# Antibody Fv design against a DUF465 domain-containing protein from Acidobacteriota

Target sequence: MDLVDVTQRLVGLRQEIRDLQDMNSQYQDRDSHSQTDKSSLEQRRLRLVQIKDELADMKRRQARHWKG

Starting Fv, numbered sequentially along each chain: VH: QVQLQQSGPEDVKPGASVKISCKASGYSSGYSSFAWNWVKQSPGKGLEWLAHIYFSGITLYNPSLKSRATLTVDKSSSTVYLELRSLTSEDSSVYYCARPGPDYVAGALAYWGQGTTVTVSS VL: DIVMTQTPSSLPVSLGDQASISCRSSQSLSDSSGYNLLEWYLQKPGQSPKLLIYKASNRASGVPDRFSGSGSGTDFTLKISRVEAEDLGIYYCFQSMGSPRTFGAGTKLELK

The two are predicted to dock like this:
């Protein structure tokens, strides 16, 4: 993955994080939640974990490449 | 450079469903993590943002759709789909797919499909 | 929903005129990094919309420098320094700060 590809991936992931956080904030602002709302929240939380893991992995790969 | 190709026009009766496709091709189409957006334009009217979907499957819908829409993605063919159900004459419009470019923010829709005309008539 | 109010709805011009289009949002479009999540699009007759300006003031690739965007927070302006025939069409502002995303109602730039 070259620098351009990494940059595009990072921009996209940051945009997805913002959308996920906004939707989670809207969920928390409601007084009651349907079962569909609860299931969607869980999907969003799992996706945030996946993104965190991917960002951490990208950082480790870049650090090894830079030092290499 | 991404090119977005949409499926052809649809002529349907009220109460029917349609499923519109938007296929990405080009150099970076498989590496994008940007959301794919759908935008509606009624005859002689402006633009309405309908929904977006990420390749992860995470979606956001405009409440104006009243839960009548479903977005899906086929990662292997770089194709996203918009399904609209329980159609009425109010759904007669041109539907665009669009997505951001690599140096832009989520709302900076650099790439647009050619549009798909849906006509709902008795 | 964040309401986007565009004025004017129609803007008659002569070629070579300066044109100015206003977009006002019901809520701030500034994100936590200080970016204004406001875009401008042009839709020419029979065509898909084209991105002109992103983050309020940045021209998209290939957009002539006679187009400039300005503003912050809730008040934004698109200017065309010397209108050419290819600039005629409908201009839309768009926000991606809130959910749902919303467009302004459009401004038709047309010849007198």
């Amino acid at each position: 993955m070259d620098l351009v590809d990494v940059t595009q991936r990072l921009v996209g992931l940051r945009q997805e994080i913002r959308d996920l956080q906004d939707m989670n904030s809207q969920y928390q602002d409601r007084d009651s939640h349907s079962q569909t709302d609860k299931s969607s929240l869980e999907q969003r939380r799992l996706r945030l974990v996946q993104i965190k893991d991917e960002l951490a992995d990208m950082k480790r790969r870049q650090a090894r490449h830079w030092k290499g | 450079q991404v090119q977005l190709q949409q499926s052809g026009p649809e002529d349907v009766k009220p109460g029917a469903s349609v499923k519109i496709s938007c296929k990405a091709s080009g150099y970076s189409s498989g590496y994008s993590s940007f959301a794919w957006n759908w935008v509606k334009q009624s005859p002689g009217k402006g633009l309405e943002w309908l929904a977006h979907i990420y390749f992860s499957g995470i979606t956001l819908y405009n409440p104006s759709l009243k839960s009548r829409a479903t977005l899906t993605v086929d990662k292997s063919s770089s194709t996203v789909y918009l399904e609209l159900r329980s159609l009425t004459s109010e759904d007669s419009s041109v539907y665009y797919c669009a997505r951001p470019g690599p140096d832009y923010v989520a709302g900076a829709l650099a790439y647009w499909g050619q549009g798909t005309t849906v006509t709902v008539s008795s | 929903d964040i309401v986007m109010t565009q004025t004017p709805s129609s803007l008659p011009v002569s070629l070579g005129d300066q044109a100015s289009i206003s977009c006002r949002s019901s809520q701030s479009l500034s994100d936590s990094s200080g970016y204004n999540l406001l875009e401008w699009y042009l839709q020419k007759p029979g065509q898909s919309p084209k991105l002109l300006i992103y983050k309020a003031s940045n021209r998209a690739s290939g957009v002539p420098d006679r187009f400039s965007g300005s503003g912050s927070g809730t008040d934004f302006t698109l200017k065309i320094s010397r209108v050419e025939a290819e600039d005629l069409g409908i201009y839309y502002c768009f926000q991606s700060m809130g959910s749902p995303r919303t467009f302004g109602a459009g401004t038709k730039l047309e010849l007198k």

All structures and mutation effects described here come from computational prediction, not from measurement.

1. Heavy-chain S56R, in CDR-H2, ranks worse than the starting design, which stays the reference. Ser56 hydrogen-bonds to target Glu16 and rests against target Arg47. With arginine, the complex has no reliable pose, so its contacts are unknown. A long, positive side chain may fit poorly so close to Arg47.

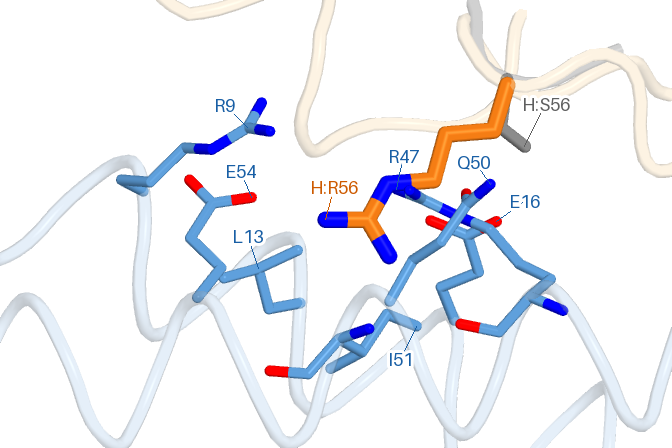
Heavy-chain S56R laid onto the reference pose near target Arg9, Glu16 and Arg47, with the old side chain gray, the new one orange and target residues blue. Dashes in these pictures mark polar contacts in a single prediction; some don't hold up in repeat predictions, and the text doesn't count them.

2. Heavy-chain I58L, also in CDR-H2, is predicted to be harmful and is dropped. Ile58 packs against target Leu20, Arg44 and Arg47, whereas the leucine variant cannot be placed with confidence. The two side chains are equally large and nonpolar, which suggests that shape matters here.

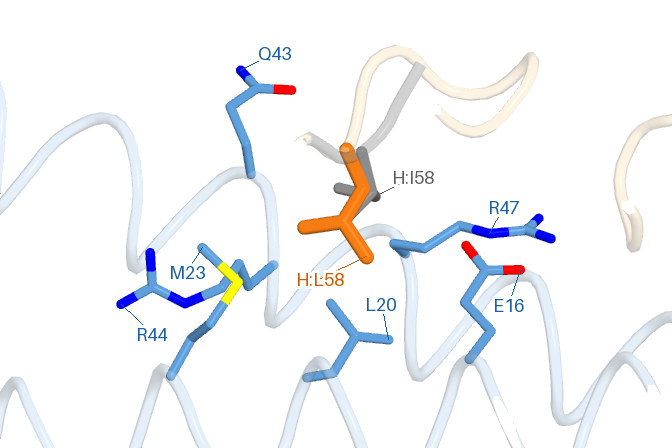
Heavy-chain I58L with target Leu20, Arg44, Arg47 and their neighbors.

3. Heavy-chain S28N (CDR-H1) and light-chain S96T (CDR-L3) together are inferior by the score, and neither is kept. The serines only graze target Gln8 and Arg18, respectively. The variant's pose is uncertain, and such faint contacts neither explain the loss nor show which mutation causes it.

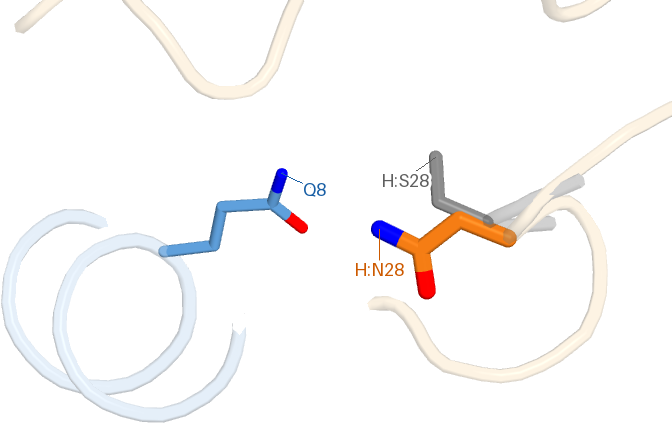
Heavy-chain S28N laid onto the reference pose beside target Gln8.

4. Heavy-chain A35P (CDR-H1) with heavy-chain A106P (CDR-H3) ranks about level with the reference, which stands. Position 35 makes no lasting target contact in either form, and Pro106 lies against target Gln15 as alanine does. Elsewhere, heavy-chain His52 gains a hydrogen bond to target Asp19 while light-chain Ser99 loses one to target Asp22, changes that may offset each other.

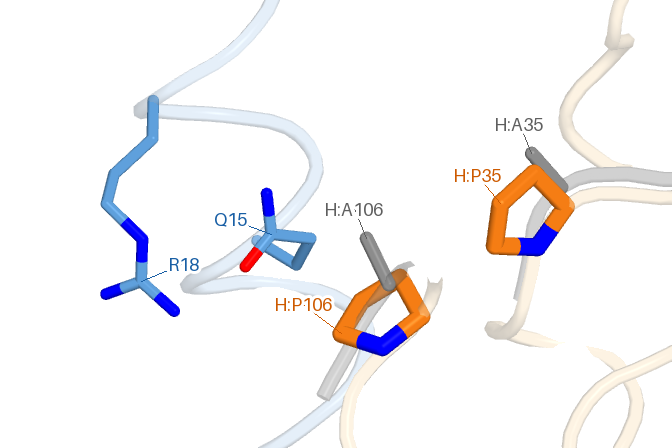
Heavy-chain A106P and A35P with target Gln15 and Arg18.

5. The variant with heavy-chain S28T and L60F is predicted to bind more tightly and becomes the reference. In CDR-H2, Leu60 reaches only target Met23, while Phe60 covers Asp19, Leu20 and Met23. Thr28 has no persistent contact, where serine brushes target Gln8. Heavy-chain His52 gains a hydrogen bond to Asp19, light-chain Ser99 now bonds to target Asp22 through the backbone, and heavy-chain Ile58 loses touch with target Leu20 and Arg44. An aromatic ring spread over a nonpolar patch is the likelier source of the gain, but neither mutation is tested alone.

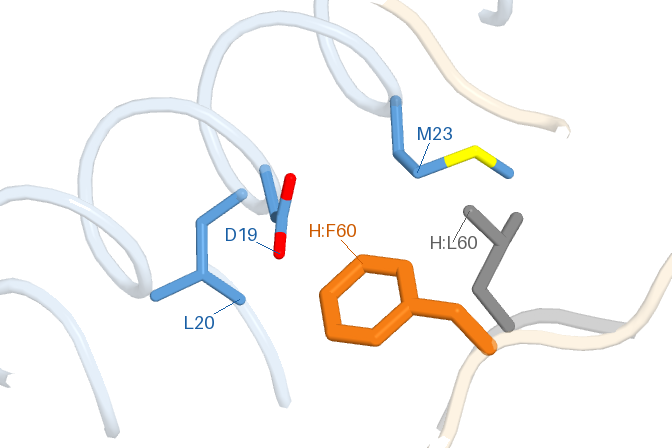
Heavy-chain L60F with target Asp19, Leu20 and Met23.

6. Heavy-chain Y54F, in CDR-H2, ranks worse and is discarded. Tyr54 hydrogen-bonds to target Asp19 and the backbone of target Gln15, and packs against Gln15, Glu16 and Asp19. Phenylalanine still lies on Gln15 and Glu16 but loses both bonds and the Asp19 contact. In CDR-H3, Ala106 picks up target Val11 as Pro102 leaves target Gln8. Since only a hydroxyl is removed, its hydrogen bonds probably account for the difference.

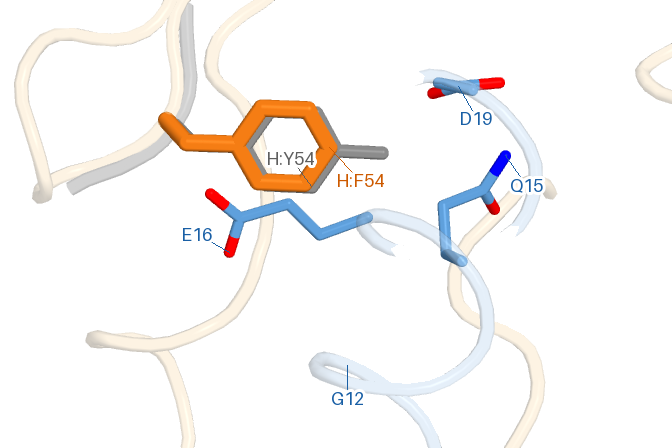
Heavy-chain Y54F with target Gly12, Gln15, Glu16 and Asp19.

7. Heavy-chain A106E is predicted to be harmless but no improvement, so alanine stays. Ala106 packs against target Gln15, whereas glutamate forms a salt bridge with target Arg18. The charge pair may only just repay the lost packing and the cost of drawing charged groups away from water.

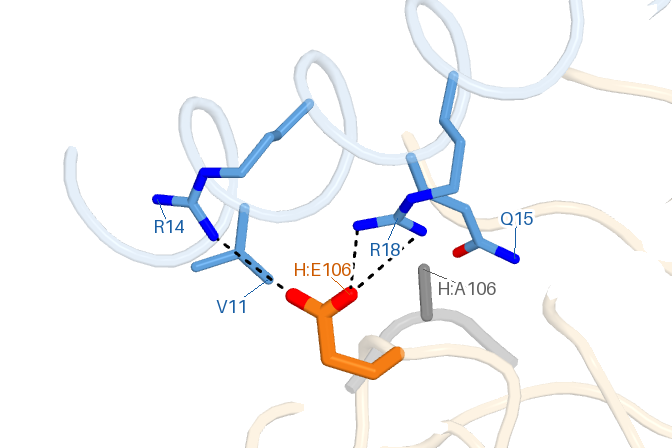
Heavy-chain A106E with target Val11, Arg14, Gln15 and Arg18.

8. Light-chain G98S, in CDR-L3, is superior by the score and is carried forward. Gly98 scarcely reaches target Asp22, while serine hydrogen-bonds to both Asp22 and Gln26. A small polar side chain seems to suit this spot, supplying a bonding partner with little added bulk.

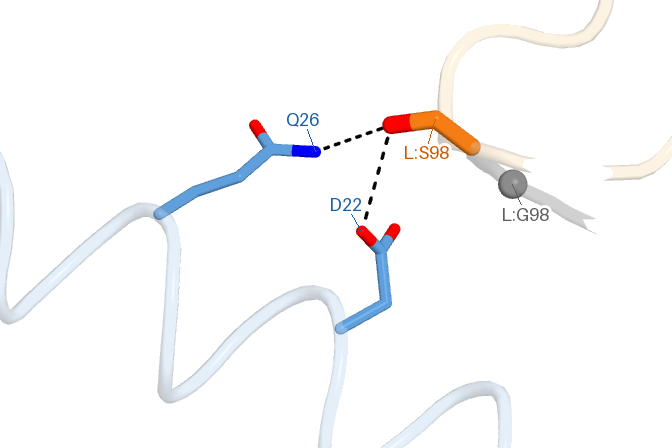
Light-chain G98S with target Asp22 and Gln26.

9. Heavy-chain S32G, in CDR-H1, leaves the ranking essentially unchanged and is not adopted. Ser32 has a glancing contact with target Arg9, and glycine has no consistent one. Heavy-chain Ser33 also stops packing against target Gly12. Neither contact appears to contribute much.

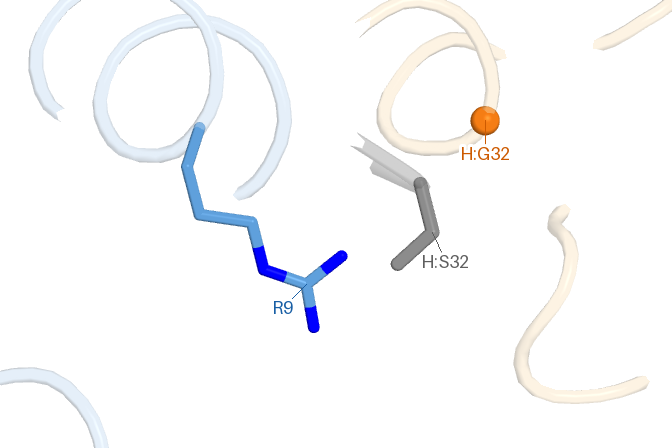
Heavy-chain S32G beside target Arg9.

10. Heavy-chain Y54R is predicted to bind far more weakly, and tyrosine is retained. Arginine replaces the ring that lies on target Glu16 and Asp19 and the hydroxyl that bonds to Asp19 and the Gln15 backbone. No dependable pose results. Although two acidic residues might seem to invite a positive charge, this result and Y54F suggest that the site needs both the ring and its hydroxyl.

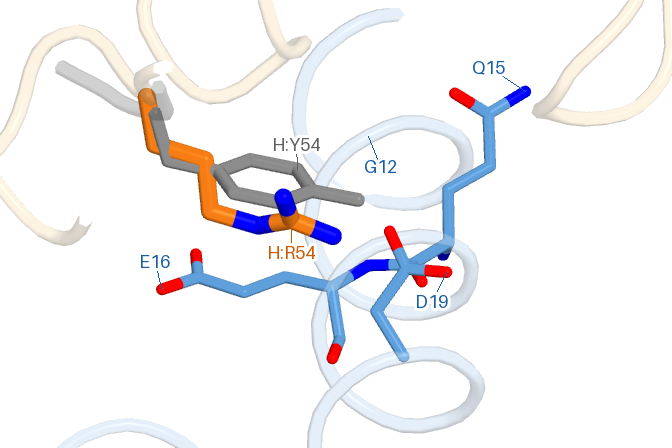
Heavy-chain Y54R laid onto the reference pose near target Gly12, Gln15, Glu16 and Asp19.

11. Heavy-chain S56R, now made on the current reference, again ranks worse and is dropped. Serine's hydrogen bond to target Glu16 and its packing on target Arg47 give way to a close approach between Arg56 and target Arg9. The lost bond and the repulsion between like charges plausibly explain the result, and perhaps that of variant 1.

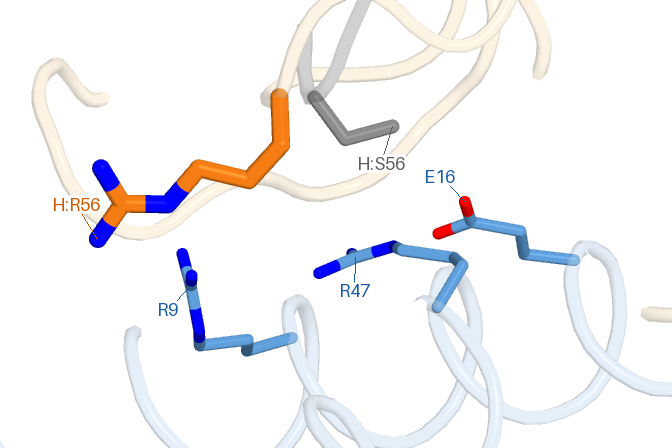
Heavy-chain S56R with target Arg9, Glu16 and Arg47.

12. Light-chain L37K, in CDR-L1, is about equal by the score, so leucine remains. Leu37 packs against target Arg18, and lysine puts a positive charge near that same residue. The contacts do not explain why this goes unpenalized, though two flexible side chains may be able to keep their charges in water.

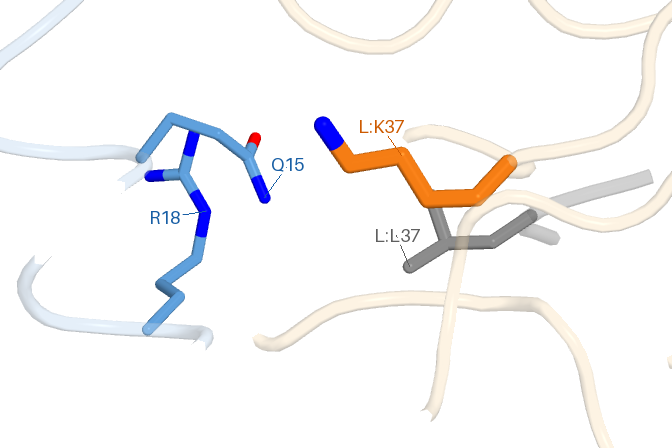
Light-chain L37K with target Gln15 and Arg18.

13. Light-chain D31E, also in CDR-L1, is predicted to be neutral and is not kept. Asp31 forms a salt bridge with target Arg18, which the longer glutamate hardly contacts. Together with variants 7 and 12, this suggests that charge pairing around Arg18 has little influence.

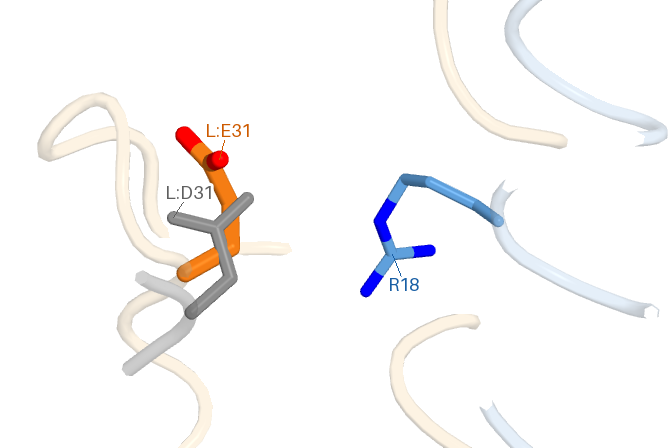
Light-chain D31E beside target Arg18.

14. Heavy-chain I58L, repeated on the current reference, is inferior by the score and is set aside. Ile58 here packs only against target Arg47. Leucine instead meets target Glu16 and Leu20, and heavy-chain Phe60 loses its own contact with Leu20. Moving the branch point apparently gives up Arg47 and competes for surface that the phenylalanine already covers.

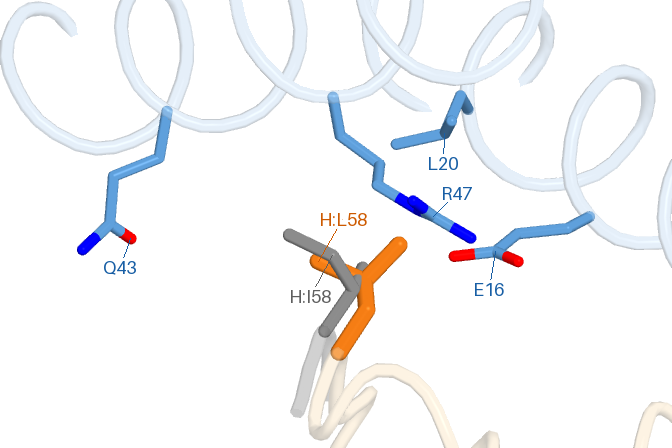
Heavy-chain I58L with target Glu16, Leu20, Gln43 and Arg47.

15. Heavy-chain I58M is predicted to be helpful, and this variant becomes the reference. Methionine keeps isoleucine's contact with target Arg47 and adds Leu20 and Arg44, without displacing heavy-chain Phe60. Its long, unbranched side chain can probably follow the nonpolar stems of the arginines in a way that leucine cannot.

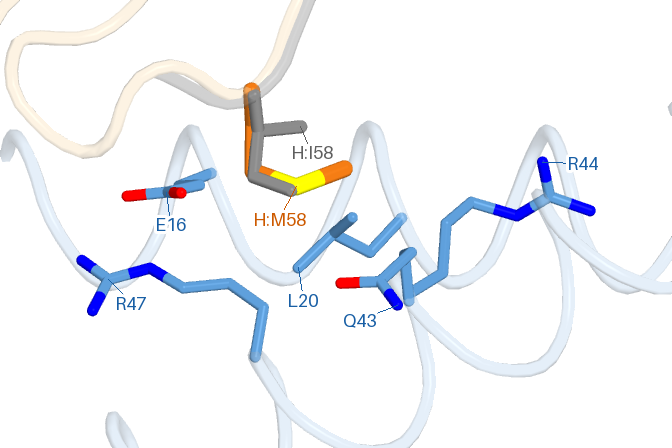
Heavy-chain I58M with target Leu20, Arg44, Arg47 and their neighbors.

16. Combining heavy-chain F60I with heavy-chain P100D (CDR-H3) gives a variant that ranks worse, and both are dropped. Ile60 keeps target Asp19 and Met23 but misses Leu20. Pro100 skims target Gln15, whereas aspartate makes no stable contact. Heavy-chain Met58 shifts from target Arg44 and Arg47 to Glu16. New backbone hydrogen bonds, from heavy-chain Ser32 to target Arg9 and light-chain Met97 to target Arg18, evidently do not compensate. Poorer CDR-H2 packing is a plausible cause, but removing the proline could also alter CDR-H3.

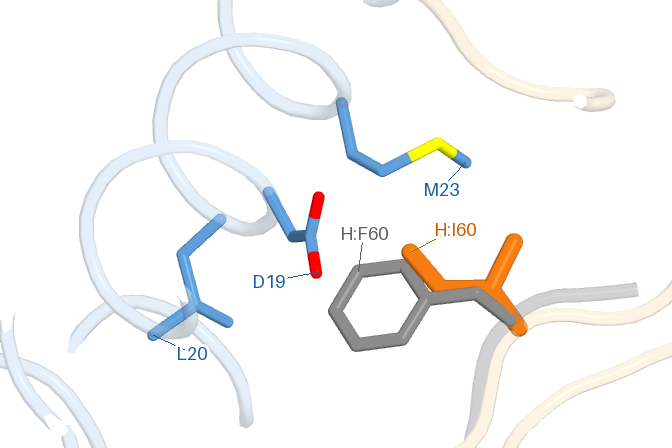
Heavy-chain F60I with target Asp19, Leu20 and Met23.

17. Light-chain S96N makes no appreciable difference to the ranking, so serine stays. Ser96 has no regular target contact in the reference, and asparagine only just reaches target Arg18, probably too faintly to matter.

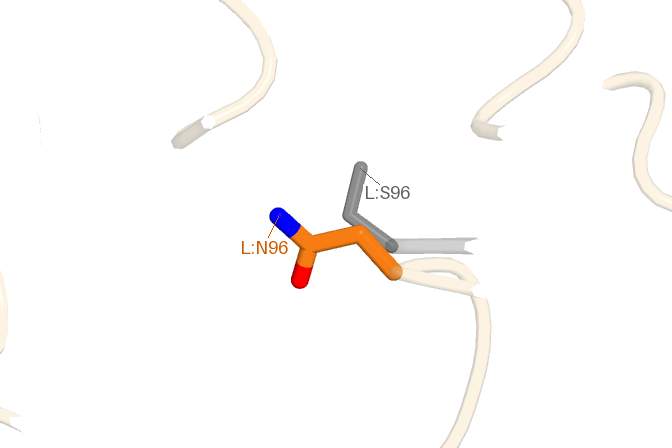
Light-chain S96N, with no target residue close enough to be drawn.

The best design overall is variant 15, carrying heavy-chain S28T, I58M and L60F and light-chain G98S. It ranks far better than the starting design, and its predicted interface is moderately confident.

Final Fv: VH: QVQLQQSGPEDVKPGASVKISCKASGYTSGYSSFAWNWVKQSPGKGLEWLAHIYFSGMTFYNPSLKSRATLTVDKSSSTVYLELRSLTSEDSSVYYCARPGPDYVAGALAYWGQGTTVTVSS VL: DIVMTQTPSSLPVSLGDQASISCRSSQSLSDSSGYNLLEWYLQKPGQSPKLLIYKASNRASGVPDRFSGSGSGTDFTLKISRVEAEDLGIYYCFQSMSSPRTFGAGTKLELK

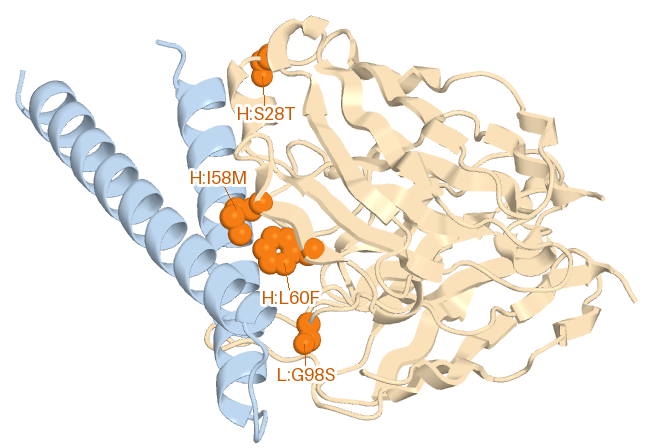
The whole final complex, with the target pale blue, the binder pale orange and side chains that differ from the start as orange spheres.

On this helical target, the predictions favor an interface built around CDR-H2. Heavy-chain position 54 prefers tyrosine, with its hydroxyl bonding to target Asp19 and the Gln15 backbone; heavy-chain His52 and light-chain Arg101 also engage Asp19. Heavy-chain position 56 suits a small hydrogen-bonding residue facing target Glu16. Heavy-chain position 58 does best with flexible, nonpolar methionine across target Leu20, Arg44 and Arg47. Beside it, phenylalanine at position 60 covers Leu20 and Met23, though its benefit is seen only in paired mutations. Light-chain position 98 favors a small polar side chain directed at target Asp22.

In the final model, heavy-chain Thr28, Ser29, Ser33 and Phe34 also cover the target from Asp5 to Gly12, but their individual contributions are untested. Mutations around target Arg18 offer no predicted gain. The choices to avoid, according to the predictions, are arginine at heavy-chain position 54 or 56, removal of the Tyr54 hydroxyl, and leucine at heavy-chain position 58.